# Reshaping a minibinder against a Malassezia protein

The surface covered by this binder combined a nonpolar patch spread across two helices, a basic edge of arginines beside a tryptophan, and a loop and strand with exposed backbone. It belonged to the target, a ribosomal protein/NADH dehydrogenase domain-containing protein from Malassezia.

Target sequence: MPSARELATVLEFLQTGAASRRLPGVKSLQFRVPKKFSDRRDWTLMRRELPRLVYANPALQVDVEHPNDEPPSMQVQFSNMPARTIVFGEKNASDIVRELMTMAQFTEKPASS

The 87-residue minibinder met this surface mainly through its first and third helices.

Starting binder sequence: MEEEELRALAIVAFYYLLKLEKADSKEEIKKLASELRKDLGEYTVFPDVEITDKEDVKELAFDLFINLFKKWQDIQKKLKEEEEKKQ

Predicted structure:
């Protein structure tokens, strides 16, 4: 079992960064990525950023699939608008997280308080 | 109680993933794999053979995090449905 200091470090990691935000308009994320993470981007996204998202969003459903011969992507399902897909392409993990946050912004009603 | 334990155990799985990322030696990887099995072995099927490959242990820790967190989410979803029935 980790020590209290070690747990605090892990919780700090999970609670900091752009991915550690509430996304109430996002219902689910579906990742379609290679089974083995040979790409540093995919590793960073799946093993560092996704845990932050999941920790910050208790109701968020997450599925991970490993299809053959597909470009890596993340499908975003919203409560109130059509699903959208982020194709990873040349984007790094931070870019992908930023795109997700931008899309989630449109599901919020900024005029409501 | 079980839901709070599941979330806490998912965090422990993630702790091992982070430790494994920084591990430099086979001895450290074997130690971390043994600790992971000791702490979380009842929540997954561990191979009968000793795991010594860094990436294999990291994959196991990541799968544990995801699976434990999903179990916690399922309980949260069930509790939310019960509350909505009462309201």
């Amino acid at each position: 079992m980790p020590s209290a200091r070690e747990l605090a470090t892990v919780l700090e990691f999970l609670q900091t960064g752009a991915a550690s935000r509430r996304l109430p308009g996002v219902k689910s994320l579906q990742f379609r990525v290679p089974k083995k993470f040979s790409d540093r981007r995919d590793w960073t996204l799946m093993r560092r950023e996704l845990p932050r998202l999941v920790y910050a969003n208790p109701a968020l459903q997450v599925d991970v699939e490993h299809p053959n011969d597909e470009p890596p992507s993340m499908q975003v399902q919203f409560s109130n608008m059509p699903a959208r897909t982020i194709v990873f392409g040349e984007k790094n993990a931070s870019d992908i997280v930023r795109e997700l946050m931008t899309m989630a912004q449109f599901t919020e009603k900024p005029a409501s308080s | 109680m079980e839901e709070e334990e599941l979330r806490a155990l998912a965090i422990v799985a993630f702790y091992y993933l982070l430790k494994l990322e920084k591990a430099d030696s086979k001895e450290e990887i074997k130690k971390l794999a043994s600790e992971l099995r000791k702490d979380l072995g009842e929540y997954t099927v561990f191979p009968d053979v000793e795991i010594t490959d860094k990436e294999d242990v990291k994959e196991l820790a990541f799968d544990l995090f995801i699976n434990l967190f999903k179990k916690w989410q399922d309980i949260q979803k069930k509790l939310k449905e019960e509350e909505e029935k009462k309201q």

Every structure and binding outcome here was predicted computationally, and none was measured in an experiment. Each candidate was made from, and compared with, the parent sequence, meaning the best design so far. Mutations were carried forward only where stated, and residues belong to the binder unless assigned to the target.

## The nonpolar patch and adjoining loop

Applied to the parent sequence, I11V/Q73I disfavored predicted binding. On helix 1, Ile11 had rested against target Leu11 and Tyr55, whereas the shorter valine met target Val10 and Leu11. On helix 3, Gln73 had hydrogen-bonded to the backbone of target Pro58 and Leu60. Isoleucine, with no polar side-chain group, could only lean on the proline.

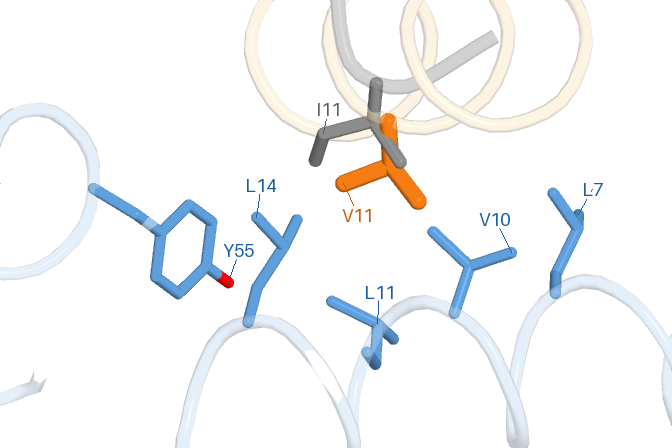
I11V beside target Val10, Leu11 and Tyr55, with the old side chain gray, the new one orange and target residues blue. Each close-up shows one of several predicted models, with close polar atoms joined by dashes; a bond that most other predictions lack is treated as absent in the text.

With E59A/F69N/Q73I present, the binder's hold was predicted to loosen. Phe69 on helix 3 had covered target Val54 and Tyr55, but asparagine kept only the valine. Position 73 again lost its backbone hydrogen bonds, while Glu59 had little contact to lose. The mutations probably mismatched both sites, putting an amide against nonpolar surface and a hydrocarbon against polar backbone.

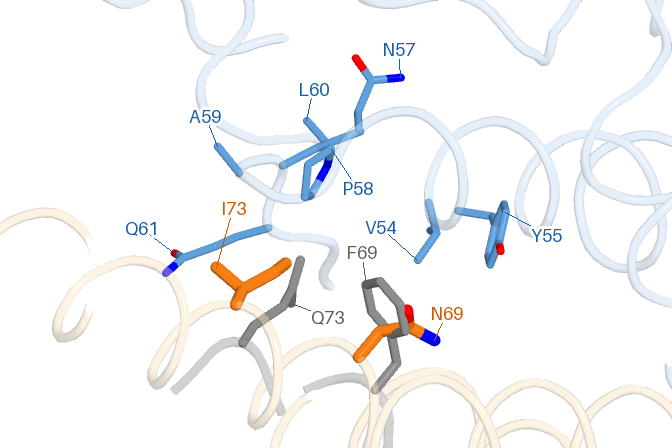
Q73I and F69N near target Val54, Tyr55, Pro58 and Leu60.

## The basic edge and its neighbors

Our model suggested that E21D/E55T/E59A hindered recognition of the target. Shortening Glu21 on helix 1 exchanged contact with target Trp43 for a salt bridge to target Arg47. On helix 3, Glu55's bridge to that arginine disappeared, and neither Thr55 nor Ala59 settled against the target. The charge pairing had in effect just moved.

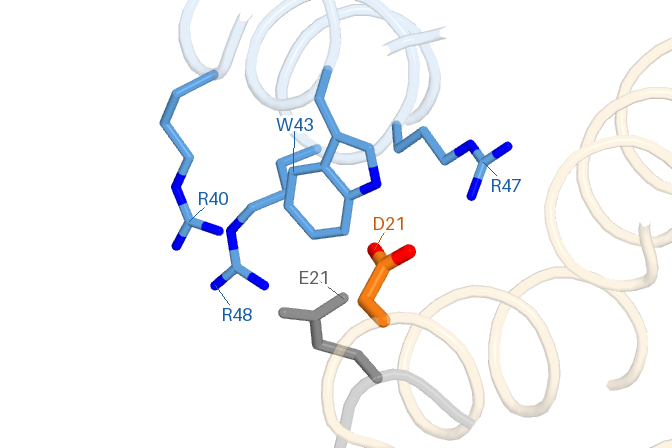
E21D with target Trp43, Arg47 and Arg48.

Introduced into the parent sequence, A10L/E59A favored predicted binding, and both mutations were carried forward. Position 10 on helix 1 made no lasting contact before or after, and position 59 stayed peripheral, so direct contacts did not explain the gain. The interface may have settled differently, since Leu18, Glu21 and Phe62 newly reached target Val10, Arg48 and Leu50, respectively.

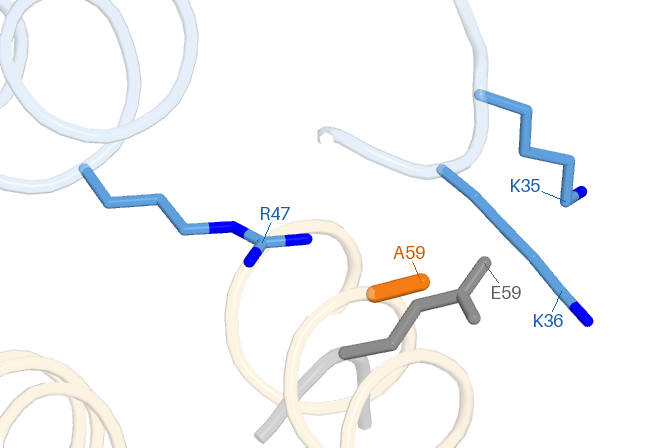
E59A near target Lys35, Lys36 and Arg47.

Once F62M/F69I was in place, the modelled hold on the target loosened. Phe62 on helix 3 had nestled among target Met46, Arg47, Leu50 and Val64, of which methionine retained only the leucine. Ile69 still met target Val54. A flexible chain probably filled the site at position 62 less well than a broad ring.

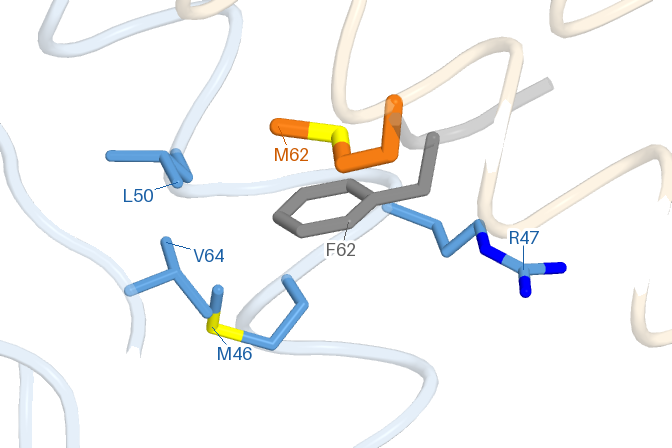
F62M among target Met46, Arg47, Leu50 and Val64.

The model indicated that E21D/E55L/F69L impaired recognition. Asp21 paired with target Arg47 as well as Arg48 and hydrogen-bonded to target Trp43, while Leu69 added target Val62. However, Leu55 gave up the salt bridge to target Arg47 and lay against target Lys36 and Ser38, and Phe65 lost target Val54. Richer polar bonding at one position did not ensure a better candidate.

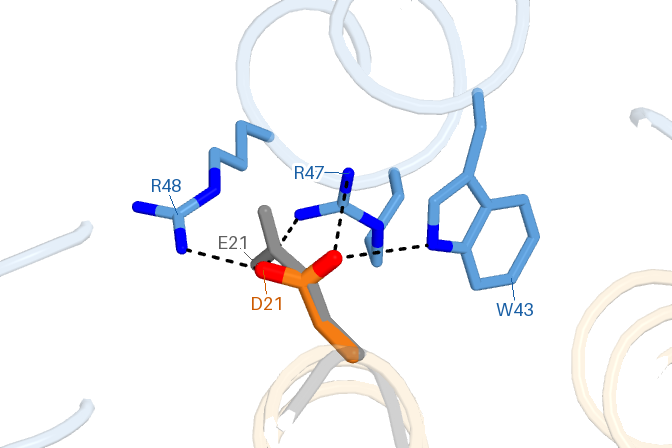
E21D alongside target Trp43, Arg47 and Arg48.

Applied to the parent sequence, E55Q/F62W strongly disfavored predicted binding. Neutral Gln55 touched target Phe37 instead of pairing with target Arg47. Trp62 kept most of the phenylalanine's partners but lost target Val64. The missing charge, an awkward fit of the larger ring, or both could have been responsible.

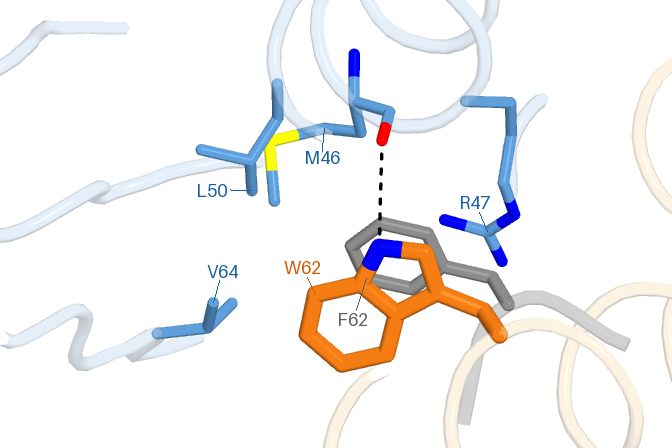
F62W amid target Met46, Arg47, Leu50 and Val64.

## Along the two contact helices

With K58Q/Q73I present, the binder's hold was expected to loosen sharply. Lys58 on helix 3 had lain against target Trp43 and Arg47, close to the arginine's like charge. Glutamine kept both partners and hydrogen-bonded to the arginine, an apparently helpful exchange. Yet Glu55 lost its salt bridge, and Ile73 only grazed the loop whose backbone Gln73 had bonded.

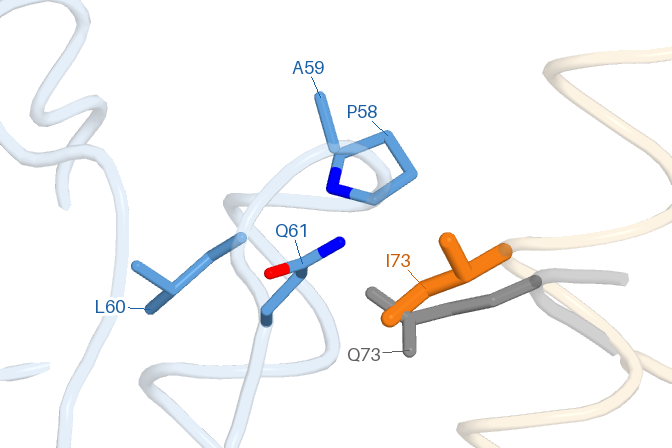
Q73I beside target Pro58, Leu60 and Gln61.

Our model suggested that Y15L/E21Y/Q73H greatly hindered recognition. In the parent sequence, Tyr15 on helix 1 covered target Pro2, Glu6 and Val10, Glu21 paired with target Arg48, and Gln73 held the target loop. The candidate could not be placed reliably on the target, so its new contacts were unknown and no single mutation could be blamed.

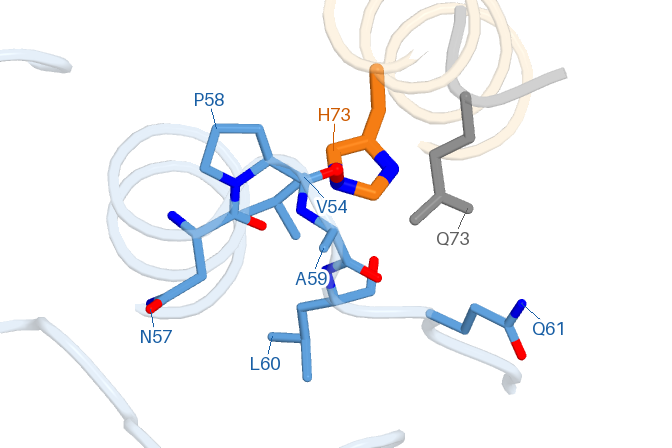
Q73H with target Pro58, Ala59 and Leu60.

Made in the parent sequence, F65M/F69A heavily disfavored computed binding. Phe65 on helix 3 had covered target Pro51 and Val54, whereas methionine shifted to target Leu50 and Pro51. Ala69 scarcely reached target Val54. Removing both rings probably left that valine poorly buried.

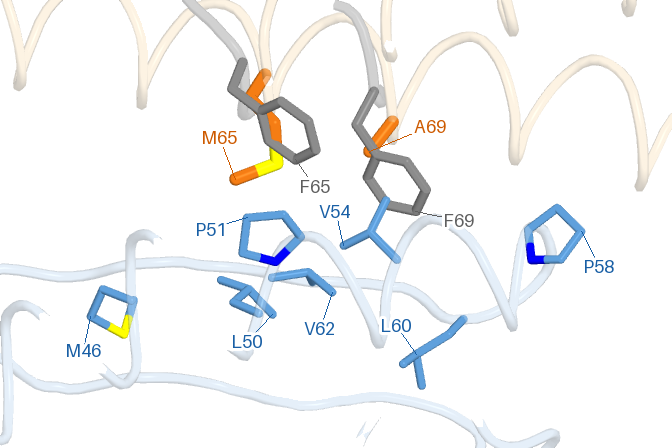
F65M and F69A around target Leu50, Pro51 and Val54.

When F14H/F69E was present, the predicted hold slackened greatly. Phe14 on helix 1 had sat among target Val10, Phe13, Leu14 and Pro51, and Phe69 against target Val54. No dependable arrangement emerged for this candidate. Burying polar or charged groups without partners costs them their hydration, a plausible difficulty at these sites.

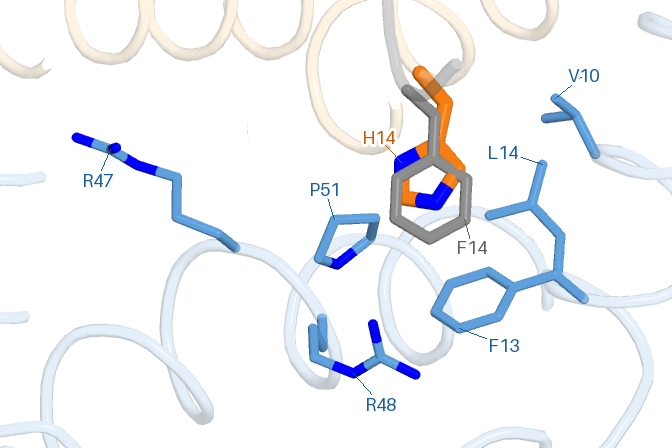
F14H among target Val10, Phe13, Leu14 and Pro51.

According to the model, L17E/D39E severely hindered recognition. On helix 1, Glu17 kept leucine's contact with target Arg47 and added a salt bridge. On helix 2, Glu39 still touched target Met1 but lost aspartate's hydrogen bond to its backbone. Ile11 and Leu18 also shed nonpolar contacts, and the new charge pair apparently could not compensate.

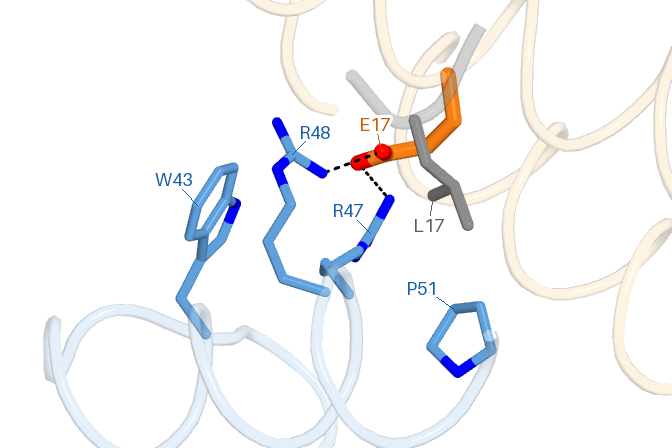
L17E near target Arg47, Arg48 and Pro51.

Added to the parent sequence, K58R/Q76R favored predicted binding, and both mutations were kept. Arg58 largely withdrew from target Trp43 and Arg47, perhaps easing repulsion. Farther along helix 3, Arg76 lay against target Pro58, which glutamine had only brushed. Glu55 also gained a hydrogen bond to the backbone of target Phe37. Which mutation mattered more remained unresolved.

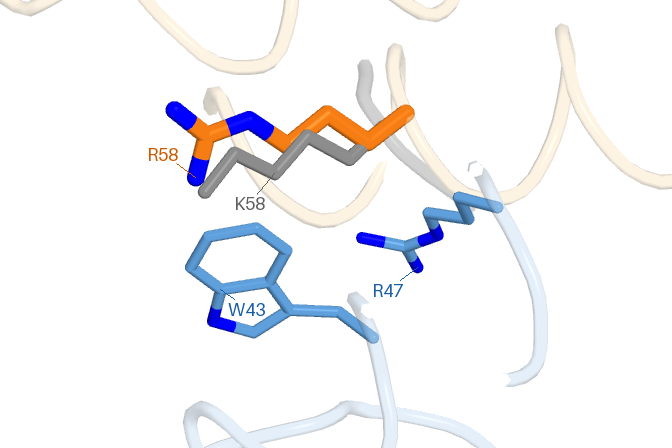
K58R beside target Trp43 and Arg47.

## Around target Pro51 and Val54

With F65Y/F69N in place, the computed hold loosened. Tyr65 retained target Pro51 but lost target Val54. Phe69 had by now covered target Val54 and Pro58, whereas Asn69 made only glancing contacts. Both mutations added polarity where the surface seemed to prefer hydrocarbon.

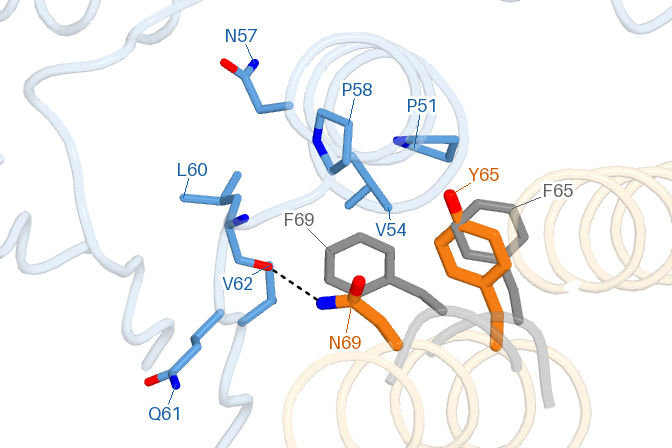
F69N and F65Y near target Pro51, Val54 and Pro58.

Our model suggested that F14T/L17F/L64A enhanced recognition, and this candidate became the parent sequence. Despite its size, Thr14 kept phenylalanine's partners, target Val10, Phe13, Leu14 and Pro51. Phe17 retained target Arg47 and extended to target Pro51, while position 64 stayed out of contact. Leu10 now reached target Val54. Moving the ring about one turn along helix 1 may have seated the helix better, although no mutation was tested alone.

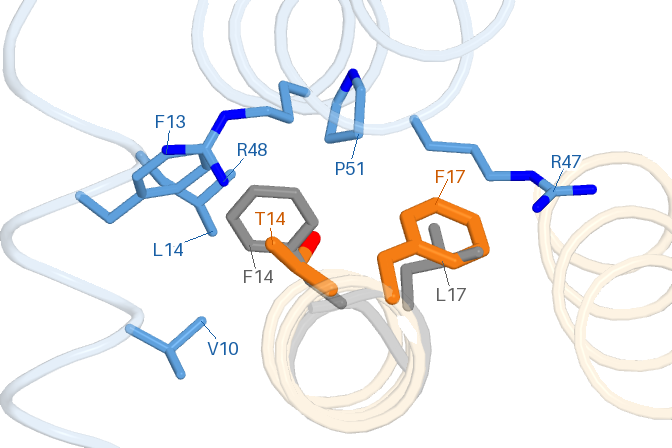
F14T and L17F with target Phe13, Leu14, Arg47 and Pro51.

Applied to the parent sequence, F17M/K22E/F69N disfavored predicted binding. Met17 kept target Arg47 but lost target Pro51, and position 22 on helix 1 had no lasting contact with either charge. Asn69 hydrogen-bonded to the backbone of target Leu60, probably poor compensation for a ring that had spanned target Val54, Pro58, Leu60 and Val62.

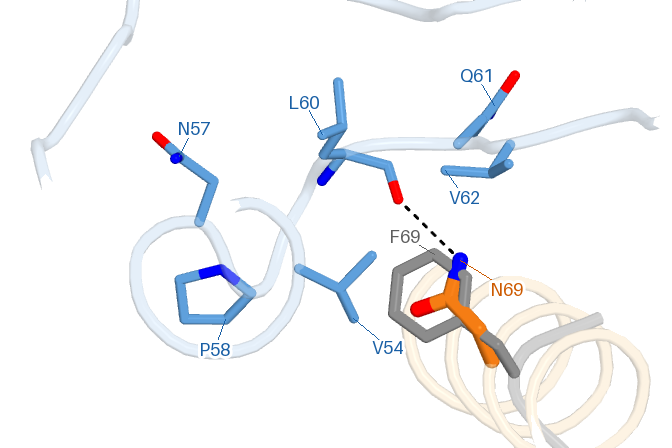
F69N among target Val54, Pro58, Leu60 and Val62.

With A8L/F17M present, the binder's hold was predicted to weaken. On helix 1, Leu8 merely skimmed target Leu7, where alanine had made no stable contact. Met17 again missed target Pro51, and Leu10 slipped off target Val54. The recurrence suggested that the ring at position 17 helped position the helix.

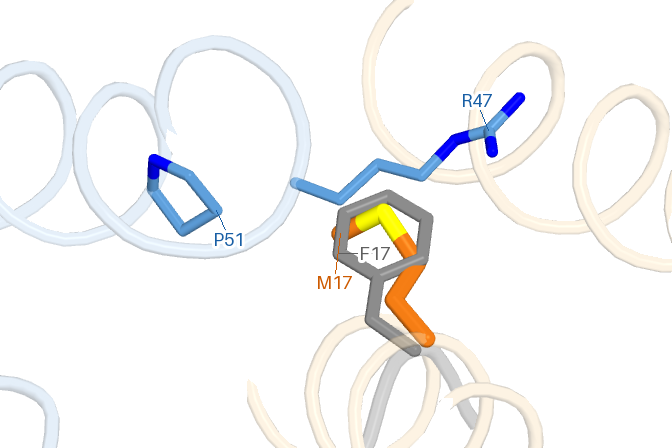
F17M beside target Arg47 and Pro51.

The model indicated that F65Y/F69N, now in the updated parent sequence, greatly hindered recognition. Phe65 had touched target Leu50, Pro51 and Val54, but tyrosine kept only the proline, and Asn69 hardly engaged the target. The penalty was larger than before, possibly because both rings now had more packing to lose.

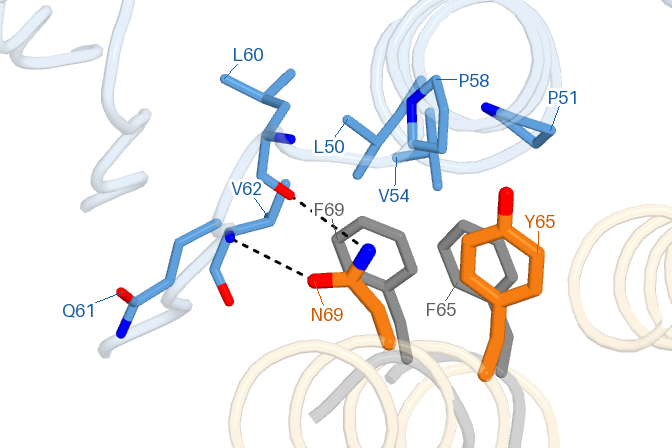
F69N and F65Y with target Leu50, Pro51, Val54 and Val62.

## The whole interface

The best design carried A10L/F14T/L17F/K58R/E59A/L64A/Q76R. It was predicted to bind far better than the starting design, and its interface was modelled with confidence.

Final binder sequence: MEEEELRALLIVATYYFLKLEKADSKEEIKKLASELRKDLGEYTVFPDVEITDKEDVRALAFDAFINLFKKWQDIRKKLKEEEEKKQ

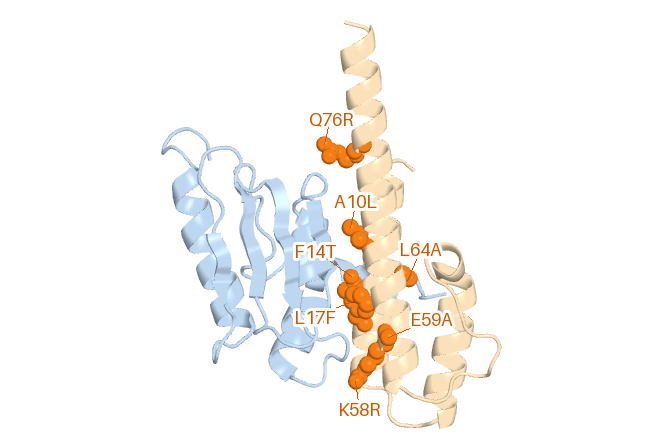
The final complex, with the target pale blue, the binder pale orange and side chains that differ from the start as orange spheres.

The predictions favored broad nonpolar coverage around target Pro51 and Val54, supplied by Phe62, Phe65 and Phe69 on helix 3 and by Leu10 and Phe17 on helix 1. Ile11, Tyr15 and Leu18 extended it onto the target's first helix, and a small threonine sufficed at position 14 alongside Phe17.

At the margins, the predictions favored Gln73 for bonding to the target loop's backbone and Glu21 for pairing with target Arg48. They also favored retaining Glu55 and placing arginine at 58 and 76, though the reasons were less clear: in the final complex Glu55 made no steady contact, and Arg58 again lay near target Arg47.

Although mutations were always judged in combination, the predictions argued against smaller or more polar residues at 65 and 69, methionine or tryptophan at 62, methionine or glutamate at 17, and replacing Gln73. Above all, they disfavored giving up nonpolar packing for an extra hydrogen bond or salt bridge.